The target is a DUF327 domain-containing protein from Eubacteriales, and the sequence used here may be just one domain of it. Its binding site is mostly helical, with hydrophobic and aromatic side chains lying among charged and polar ones. The binder is a 76-residue minibinder. Every structure and effect described here comes from computer prediction, and none from measurement.

Target sequence: MKISSTGKNIGGKLTATPAKINKSKDFSTMLDMTKKQQQEYQVNQMIKKIKDAGERVKETLSVVDVNVYKQYIADFLKFVLGHCYSVSHAHGYQGVLSRVEIVNKELEELTRELLEEQKNTIAIARRIDGITGLLIDLHS

Starting binder: SDDEDEEIIEELEEILEGVEEVKEEGDKKKFEKLLKSFHKVLKKADENGLPDAVMEYIGEVMEAVAIAMLFFNDNQ

Here is the predicted structure of the unmutated complex.
């Protein structure tokens, strides 16, 4: 395809050249999986992003990084509750809602701790690790 | 029963609409009341046994409620 010679229209984020780059490994992997395996793979990738963002918050203690961390958690909750919850048994729904409420309260407390004038870095790190555990338990 | 299932679906629809309204209005106290109502509806649904359509609708509302919780967390 001769369009690649003009390049800039296909650069940036789209990787819409006839050959995929940086995304092709993930795309090819999902094509070889069942739908349930694809959901599990995507959940694991989201958890990895959350863990990495949480470690960054521990290191930087910055509001910008906590906002990225909270956005990744929101994306995870949206996916898990929208796609995976329909296979749960009905008498678990109130329990799932209660667990989401706990995660939300932990995020509120994390934000409060990060806005304090003298930050308690040990407490912040423990809370981030605790949130990770809650999210893993919610999915499993 | 079929009548109880329809009542549950109507309550879920009202909660979903209410969640979208309180996000637009920014009314956290109204959201907290909706959350209590959603807990009651989920308890009723758990007690009545659910056809698949009701369970799918619960998932949709659960997603919307979770997003609204995080929205109010950020915009207090």
């Amino acid at each position: 395809m001769k369009i690649s010679s003009t390049g800039k229209n296909i650069g940036g984020k789209l990787t819409a050249t006839p050959a995929k780059i940086n995304k092709s490994k993930d795309f090819s992997t999902m094509l070889d999986m069942t739908k349930k395996q694809q959901q599990e793979y995507q959940v694991n990738q989201m958890i990895k992003k959350i863990k990495d963002a949480g470690e960054r918050v521990k290191e930087t203690l910055s509001v910008v990084d906590v906002n990225v961390y909270k956005q990744y958690i929101a994306d995870f909750l949206k996916f898990v509750l929208g796609h995976c919850y329909s296979v749960s048994h009905a008498h678990g729904y109130q329990g799932v809602l209660s667990r989401v409420e706990i995660v939300n309260k932990e995020l509120e407390e994390l934000t409060r701790e990060l806005l304090e004038e003298q930050k308690n870095t040990i407490a912040i790190a423990r809370r981030i690790d605790g949130i990770t555990g809650l999210l893993i338990d919610l999915h499993s | 029963s079929d009548d109880e299932d329809e009542e549950i679906i109507e309550e879920l629809e009202e909660i979903l609409e209410g969640v979208e309204e309180v996000k637009e209005e920014g009314d956290k106290k109204k959201f907290e009341k909706l959350l209590k109502s959603f807990h009651k509806v989920l308890k009723k649904a758990d007690e009545n046994g659910l056809p698949d359509a009701v369970m799918e609708y619960i998932g949709e509302v659960m997603e919307a409620v979770a997003i609204a919780m995080l929205f109010f967390n950020d915009n207090q």

At the outset, the binder's second helix lies against target Y93, Q94, L97 and E101. Its third helix runs from target Y93 past L81, K78 and A74 to V100 and N104, and the loop after it reaches target K70 and E108. Mutations always refer to the binder. Each design is made from the current lead, initially the starting binder, and compared with it.

Problem. What happens when L50→F and L70→F are made together?

Solution. This design is expected to be a much weaker binder, and it is dropped. Binder position 50, in a loop, touches target Y93 with either side chain. At position 70, in the third helix, leucine meets target A74, while phenylalanine also reaches I73, L77 and L107. The added contacts do not explain the loss, and the pair alone cannot show which mutation is responsible.

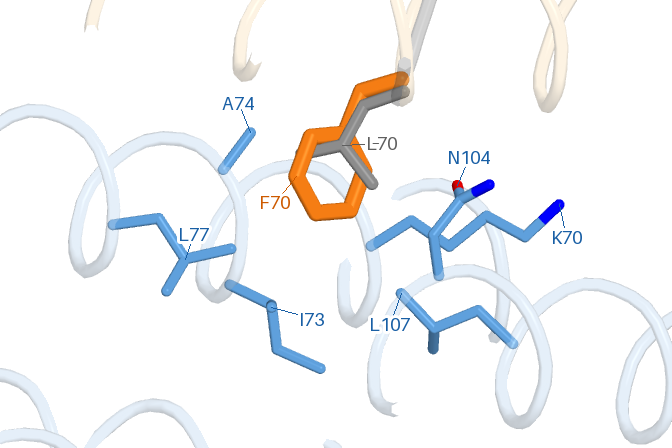
L70→F beside target I73, A74, L77 and L107, with the old side chain in gray, the new one in orange and target residues in blue. Dashes in these pictures mark polar contacts in a single prediction; the text goes by what most predictions agree on, which may be fewer bonds.

Problem. How does the binder fare with K43→L and N73→D?

Solution. Predicted binding is far weaker, so the lead stays. In the second helix, L43 rests more fully against target Q94 than lysine does. In the final loop, N73 hydrogen-bonds to target N104, including its backbone. Aspartate gives up those bonds and forms a salt bridge with target K70, but also sits near the negative E108. Repulsion may contribute, though neither mutation is isolated. Binder L35 and M62 also lose touch with target E101 and Y93, respectively.

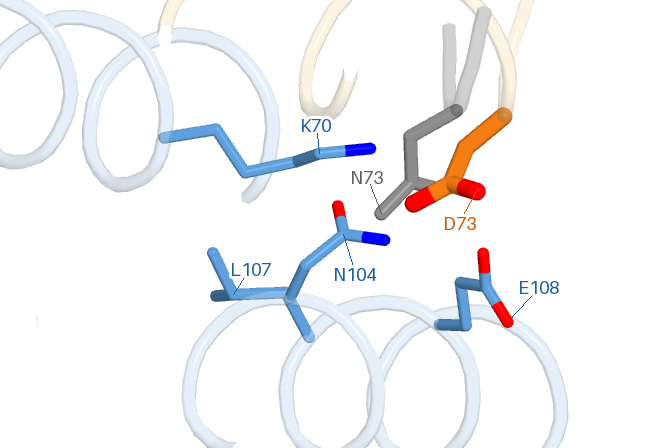
N73→D near target K70, N104 and E108.

Problem. What follows from H39→I with N73→S?

Solution. A much weaker binder is expected, and both mutations are discarded. H39, in the second helix, normally lies against target Q94, L97 and E101 and hydrogen-bonds to E101. Isoleucine cannot make that bond, and serine at 73 may be too short to reach target N104. The variant has no reliable placement on the target, so these remain inferences from the lead.

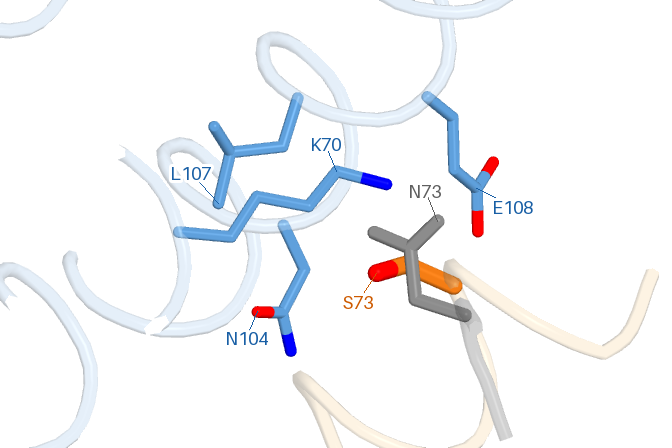
N73→S with target K70, N104 and E108.

Problem. And if H39→F is paired with D46→S?

Solution. Again the prediction is for much weaker binding, leaving the lead in place. Phenylalanine keeps a ring at 39 but lacks the nitrogens that let histidine bond to target E101. D46, further along the same helix, only grazes target G92, Y93 and Q94. That makes position 39 the likelier culprit, but the variant's pose is too uncertain to check.

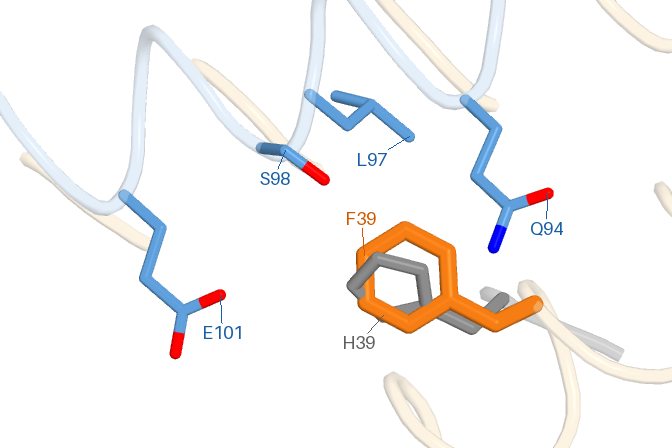
H39→F beside target Q94, L97 and E101.

Problem. What does M69→N do on its own?

Solution. It is expected to make a far weaker binder and is not kept. M69, in the third helix, stretches across target V100, E101 and N104. Asparagine is shorter and polar, so it probably cannot cover that surface, and the binder no longer settles into a dependable position.

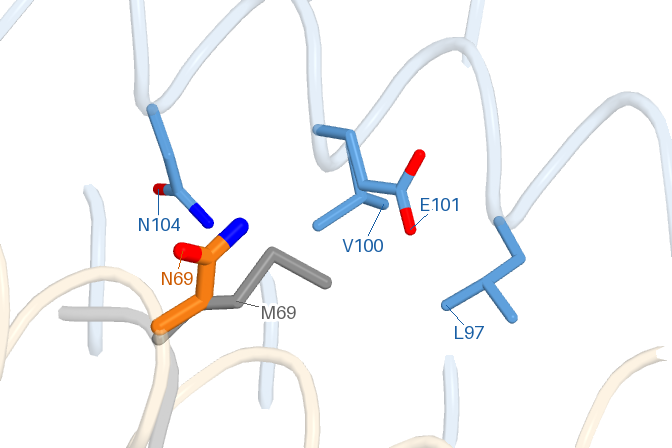
M69→N near target V100, E101 and N104.

Problem. What about M69→I at the same position?

Solution. This design is predicted to bind more weakly, so methionine stays. Isoleucine retains contact with target N104 but loses V100 and E101, and binder N73 loses its bond to the N104 backbone. Hydrophobicity alone seems insufficient here. Both replacements suggest that the reach of methionine's long, flexible chain matters.

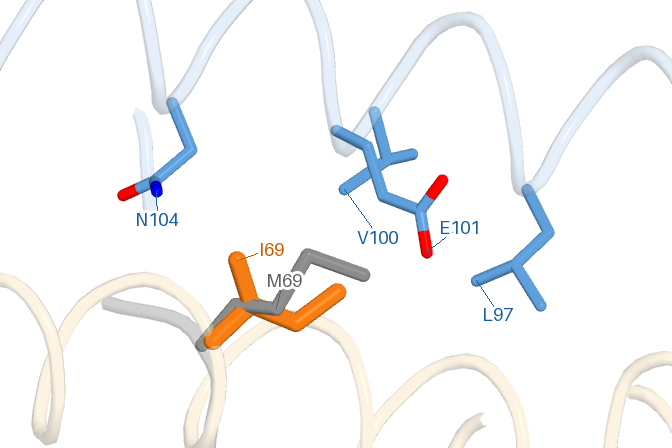
M69→I near target V100, E101 and N104.

Problem. How does L70→F behave by itself?

Solution. It is expected to be a stronger binder and becomes the current lead. The ring keeps leucine's contact with target A74 and adds L77, N104 and L107, plausibly burying more hydrophobic surface. The gain comes even though binder L35 leaves target E101 and binder N73 loses its bond to the N104 backbone. This points to L50→F, alone or in combination, as the liability in the first design.

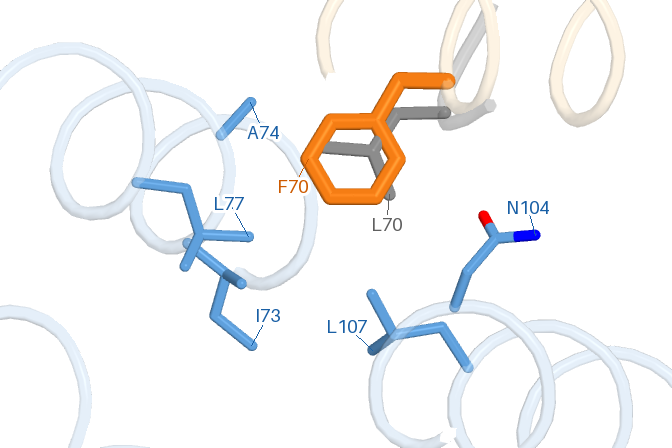
L70→F among target A74, L77, N104 and L107.

Problem. What comes of combining M69→I and F70→I?

Solution. Expected binding falls sharply, and the lead keeps M69 and F70. I69 again holds only target N104. I70 leaves target L77 and merely brushes A74, N104 and L107, while binder H39 loses contact with target S98. Shortening two neighbors seems to loosen this end of the helix. Since M69→I is already unfavorable alone, the result says little about isoleucine at 70.

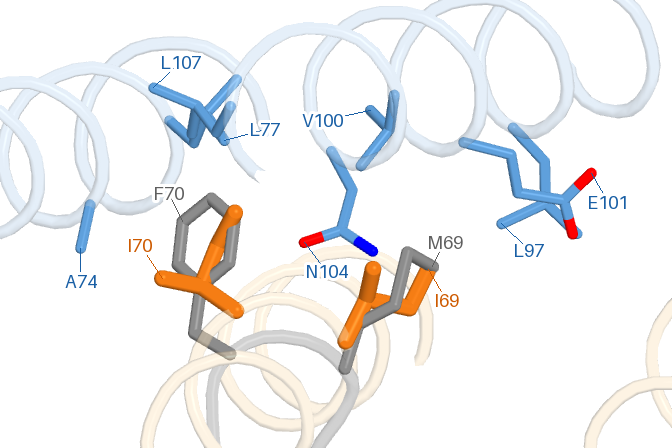
F70→I and M69→I with target A74, L77, V100, E101, N104 and L107.

Problem. What is the effect of E63→A together with F71→L?

Solution. The prediction is a stronger binder, and both mutations enter the current lead. Both sit in the third helix. Alanine at 63 touches target K78, as glutamate does, and neither side chain at 71 makes a lasting contact with the target. The contacts therefore leave the gain unexplained. Alanine's preference for helices could help, but neither mutation can be credited separately.

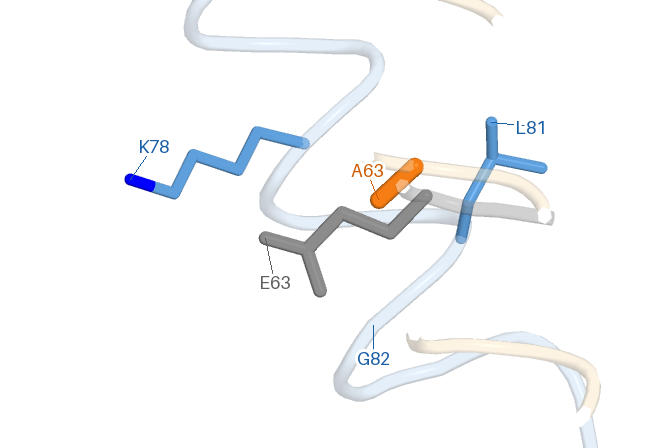
E63→A beside target K78, L81 and G82.

Problem. How does A64→N compare with the lead?

Solution. Binding is expected to be about the same, so A64 is retained. This position in the third helix has no persistent contact with the target before or after the mutation, which probably explains why it tolerates a polar side chain.

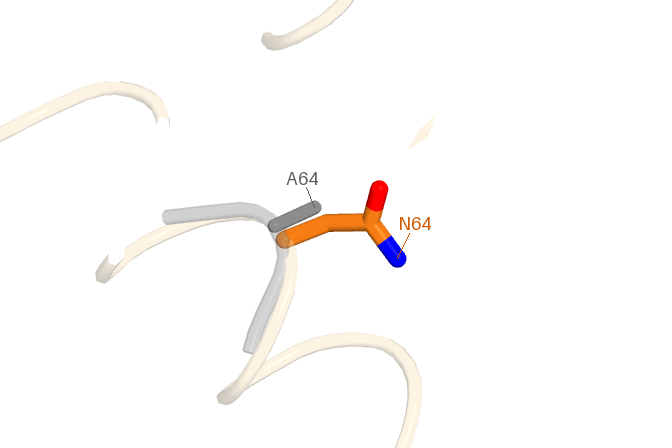
A64→N, with no target residue close enough to be drawn.

Problem. What happens with H39→D alone?

Solution. A far weaker binder is predicted, and histidine stays. In the current lead, H39 makes a backbone hydrogen bond with target Q94, lies against L97 and bonds to E101. Aspartate would bring a negative charge toward E101 while offering L97 less surface. No trustworthy pose emerges to confirm this, but the single mutation shows how sensitive position 39 is.

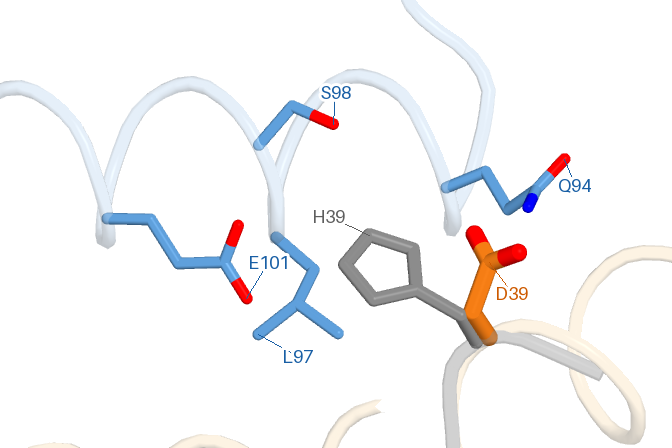
H39→D near target Q94, L97 and E101, with the variant laid onto the earlier design's pose.

Problem. Where do I58→L and F70→I take the design?

Solution. It is expected to be a stronger binder and takes over as the current lead. Position 58, in the third helix, stays against target Y93. I70 gives up the ring's contacts with target I73, A74 and L77, keeps N104 and L107, and now meets target K70, with a backbone hydrogen bond. Binder M62, A66 and I67 gain contacts with target L97, L77 and K78, respectively, although binder N73 loses its bond to N104. The helix may be seating better along its length, but the credit belongs to the pair. Unlike the earlier design with I70, this one retains M69.

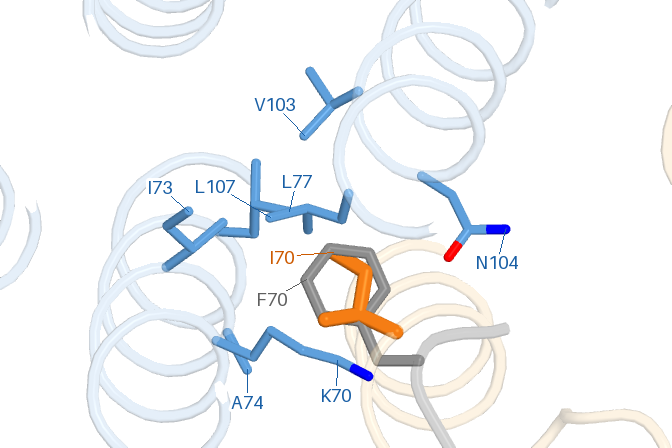
F70→I among target K70, A74, L77, N104 and L107.

Problem. What results from G59→A plus E60→R?

Solution. Predicted binding is essentially unchanged, and neither mutation is adopted. In the third helix, G59 only skims target L81 and G82, and alanine's methyl group makes fuller contact with G82. Position 60 has no regular partner on the target with either charge. Both appear peripheral to the interface.

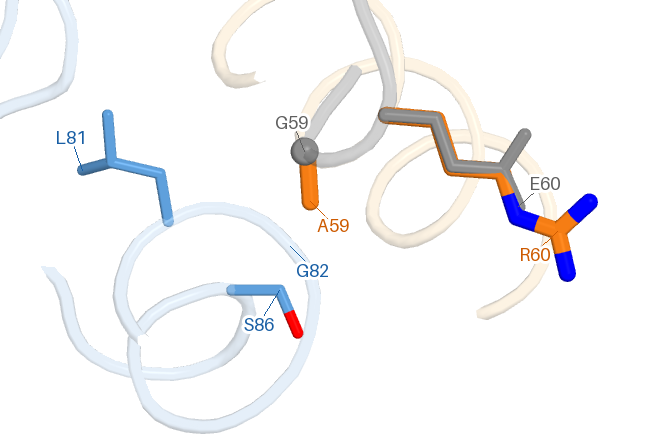
G59→A and E60→R near target L81, G82 and S86.

Problem. How do M55→I and I70→L fare together?

Solution. The design is expected to bind about as well as the lead, which stays. At 55, in the third helix, a faint contact with target Y93 gives way to one with Y85. L70 keeps target N104 and trades K70 and L107 for A74. Binder H39 gains contact with target E101, I67 shifts from target K78 to A74, and N73 bonds to the N104 backbone. Meanwhile, binder A63 and A66 leave target K78 and L77. The gains and losses seem to cancel.

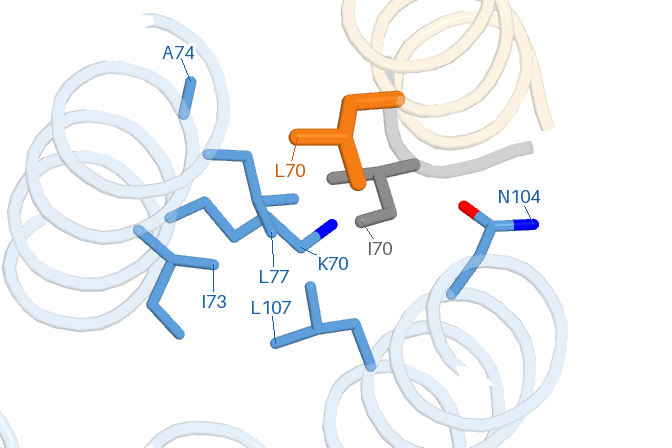
I70→L beside target K70, A74, N104 and L107.

Problem. What do H39→E and L58→I do as a pair?

Solution. They are expected to give a weaker binder, so both are set aside. E39 still touches target L97, but loses histidine's hydrogen bonds to Q94 and E101 and places a like charge near E101. Binder F38 leaves target L97, while D46 gains a bond to Q94. Position 58 meets target Y93 either way. Lost bonding at 39 would fit the other replacements there, though undoing L58 may also contribute.

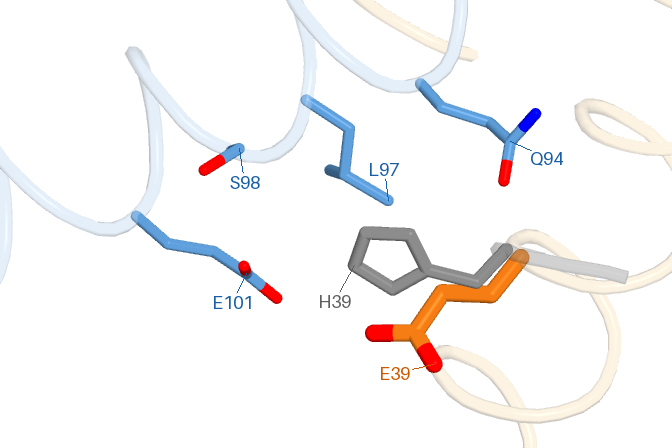
H39→E near target Q94, L97 and E101.

Problem. What is the outcome of A66→M with L71→I?

Solution. A much weaker binder is expected, and the lead is unchanged. In the third helix, methionine extends position 66 from target L77 to L81 and V100. L71, which in this lead lies against target K70, Q71 and A74, loses those contacts as isoleucine. Binder A45 and I70 leave target Y93 and L107, respectively, despite new contacts for binder M55, I70 and N73. The larger residue at 66 may prop the helix out of place, or the loss at 71 may dominate.

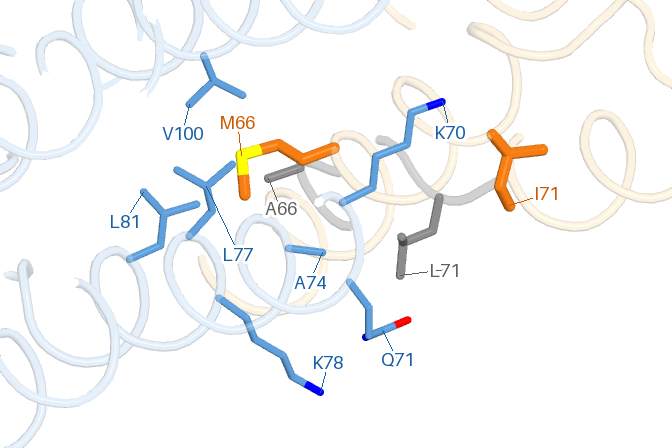
A66→M and L71→I with target K70, Q71, A74, L77, L81 and V100.

The best design overall is the lead produced by I58→L and F70→I. Relative to the start, it carries I58→L, E63→A, L70→I and F71→L. It is expected to be a much stronger binder, and its interface is predicted with confidence.

Final binder: SDDEDEEIIEELEEILEGVEEVKEEGDKKKFEKLLKSFHKVLKKADENGLPDAVMEYLGEVMAAVAIAMILFNDNQ

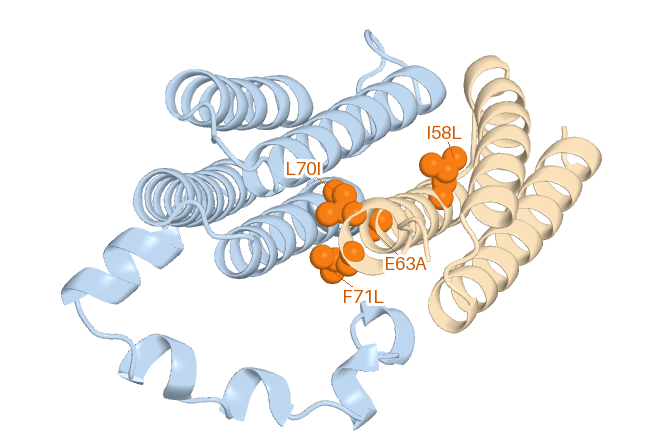
The final complex, with the target in pale blue, the binder in pale orange and side chains that differ from the start as orange spheres.

For this target, the predictions favor hydrophobic coverage combined with well-placed hydrogen bonds. Binder F38, L42, A45, L50, L58 and M62 cover the patch around target Y93 and L97, while binder D46 bonds to the backbone of Y93 and Q94. Position 39 favors histidine, which can both lie against target L97 and bond to Q94 and E101. Position 69 favors methionine, long enough to span target V100, E101 and N104.

Position 70 accepts several hydrophobic side chains, depending on the rest of the binder, and the best design pairs isoleucine there with leucine at 71. It also keeps small alanines at 63 and 66, facing target K78 and L77. Positions 59, 60 and 64 appear tolerant.

The predictions argue most clearly against an acidic residue at 39 or a shorter side chain at 69. On evidence from paired mutations, they also discourage hydrophobic replacements at 39, phenylalanine at 50, aspartate or serine at 73, and methionine at 66 with isoleucine at 71. A side chain that touches more of the target does not necessarily improve predicted binding, so each needs judging by how the whole helix fits.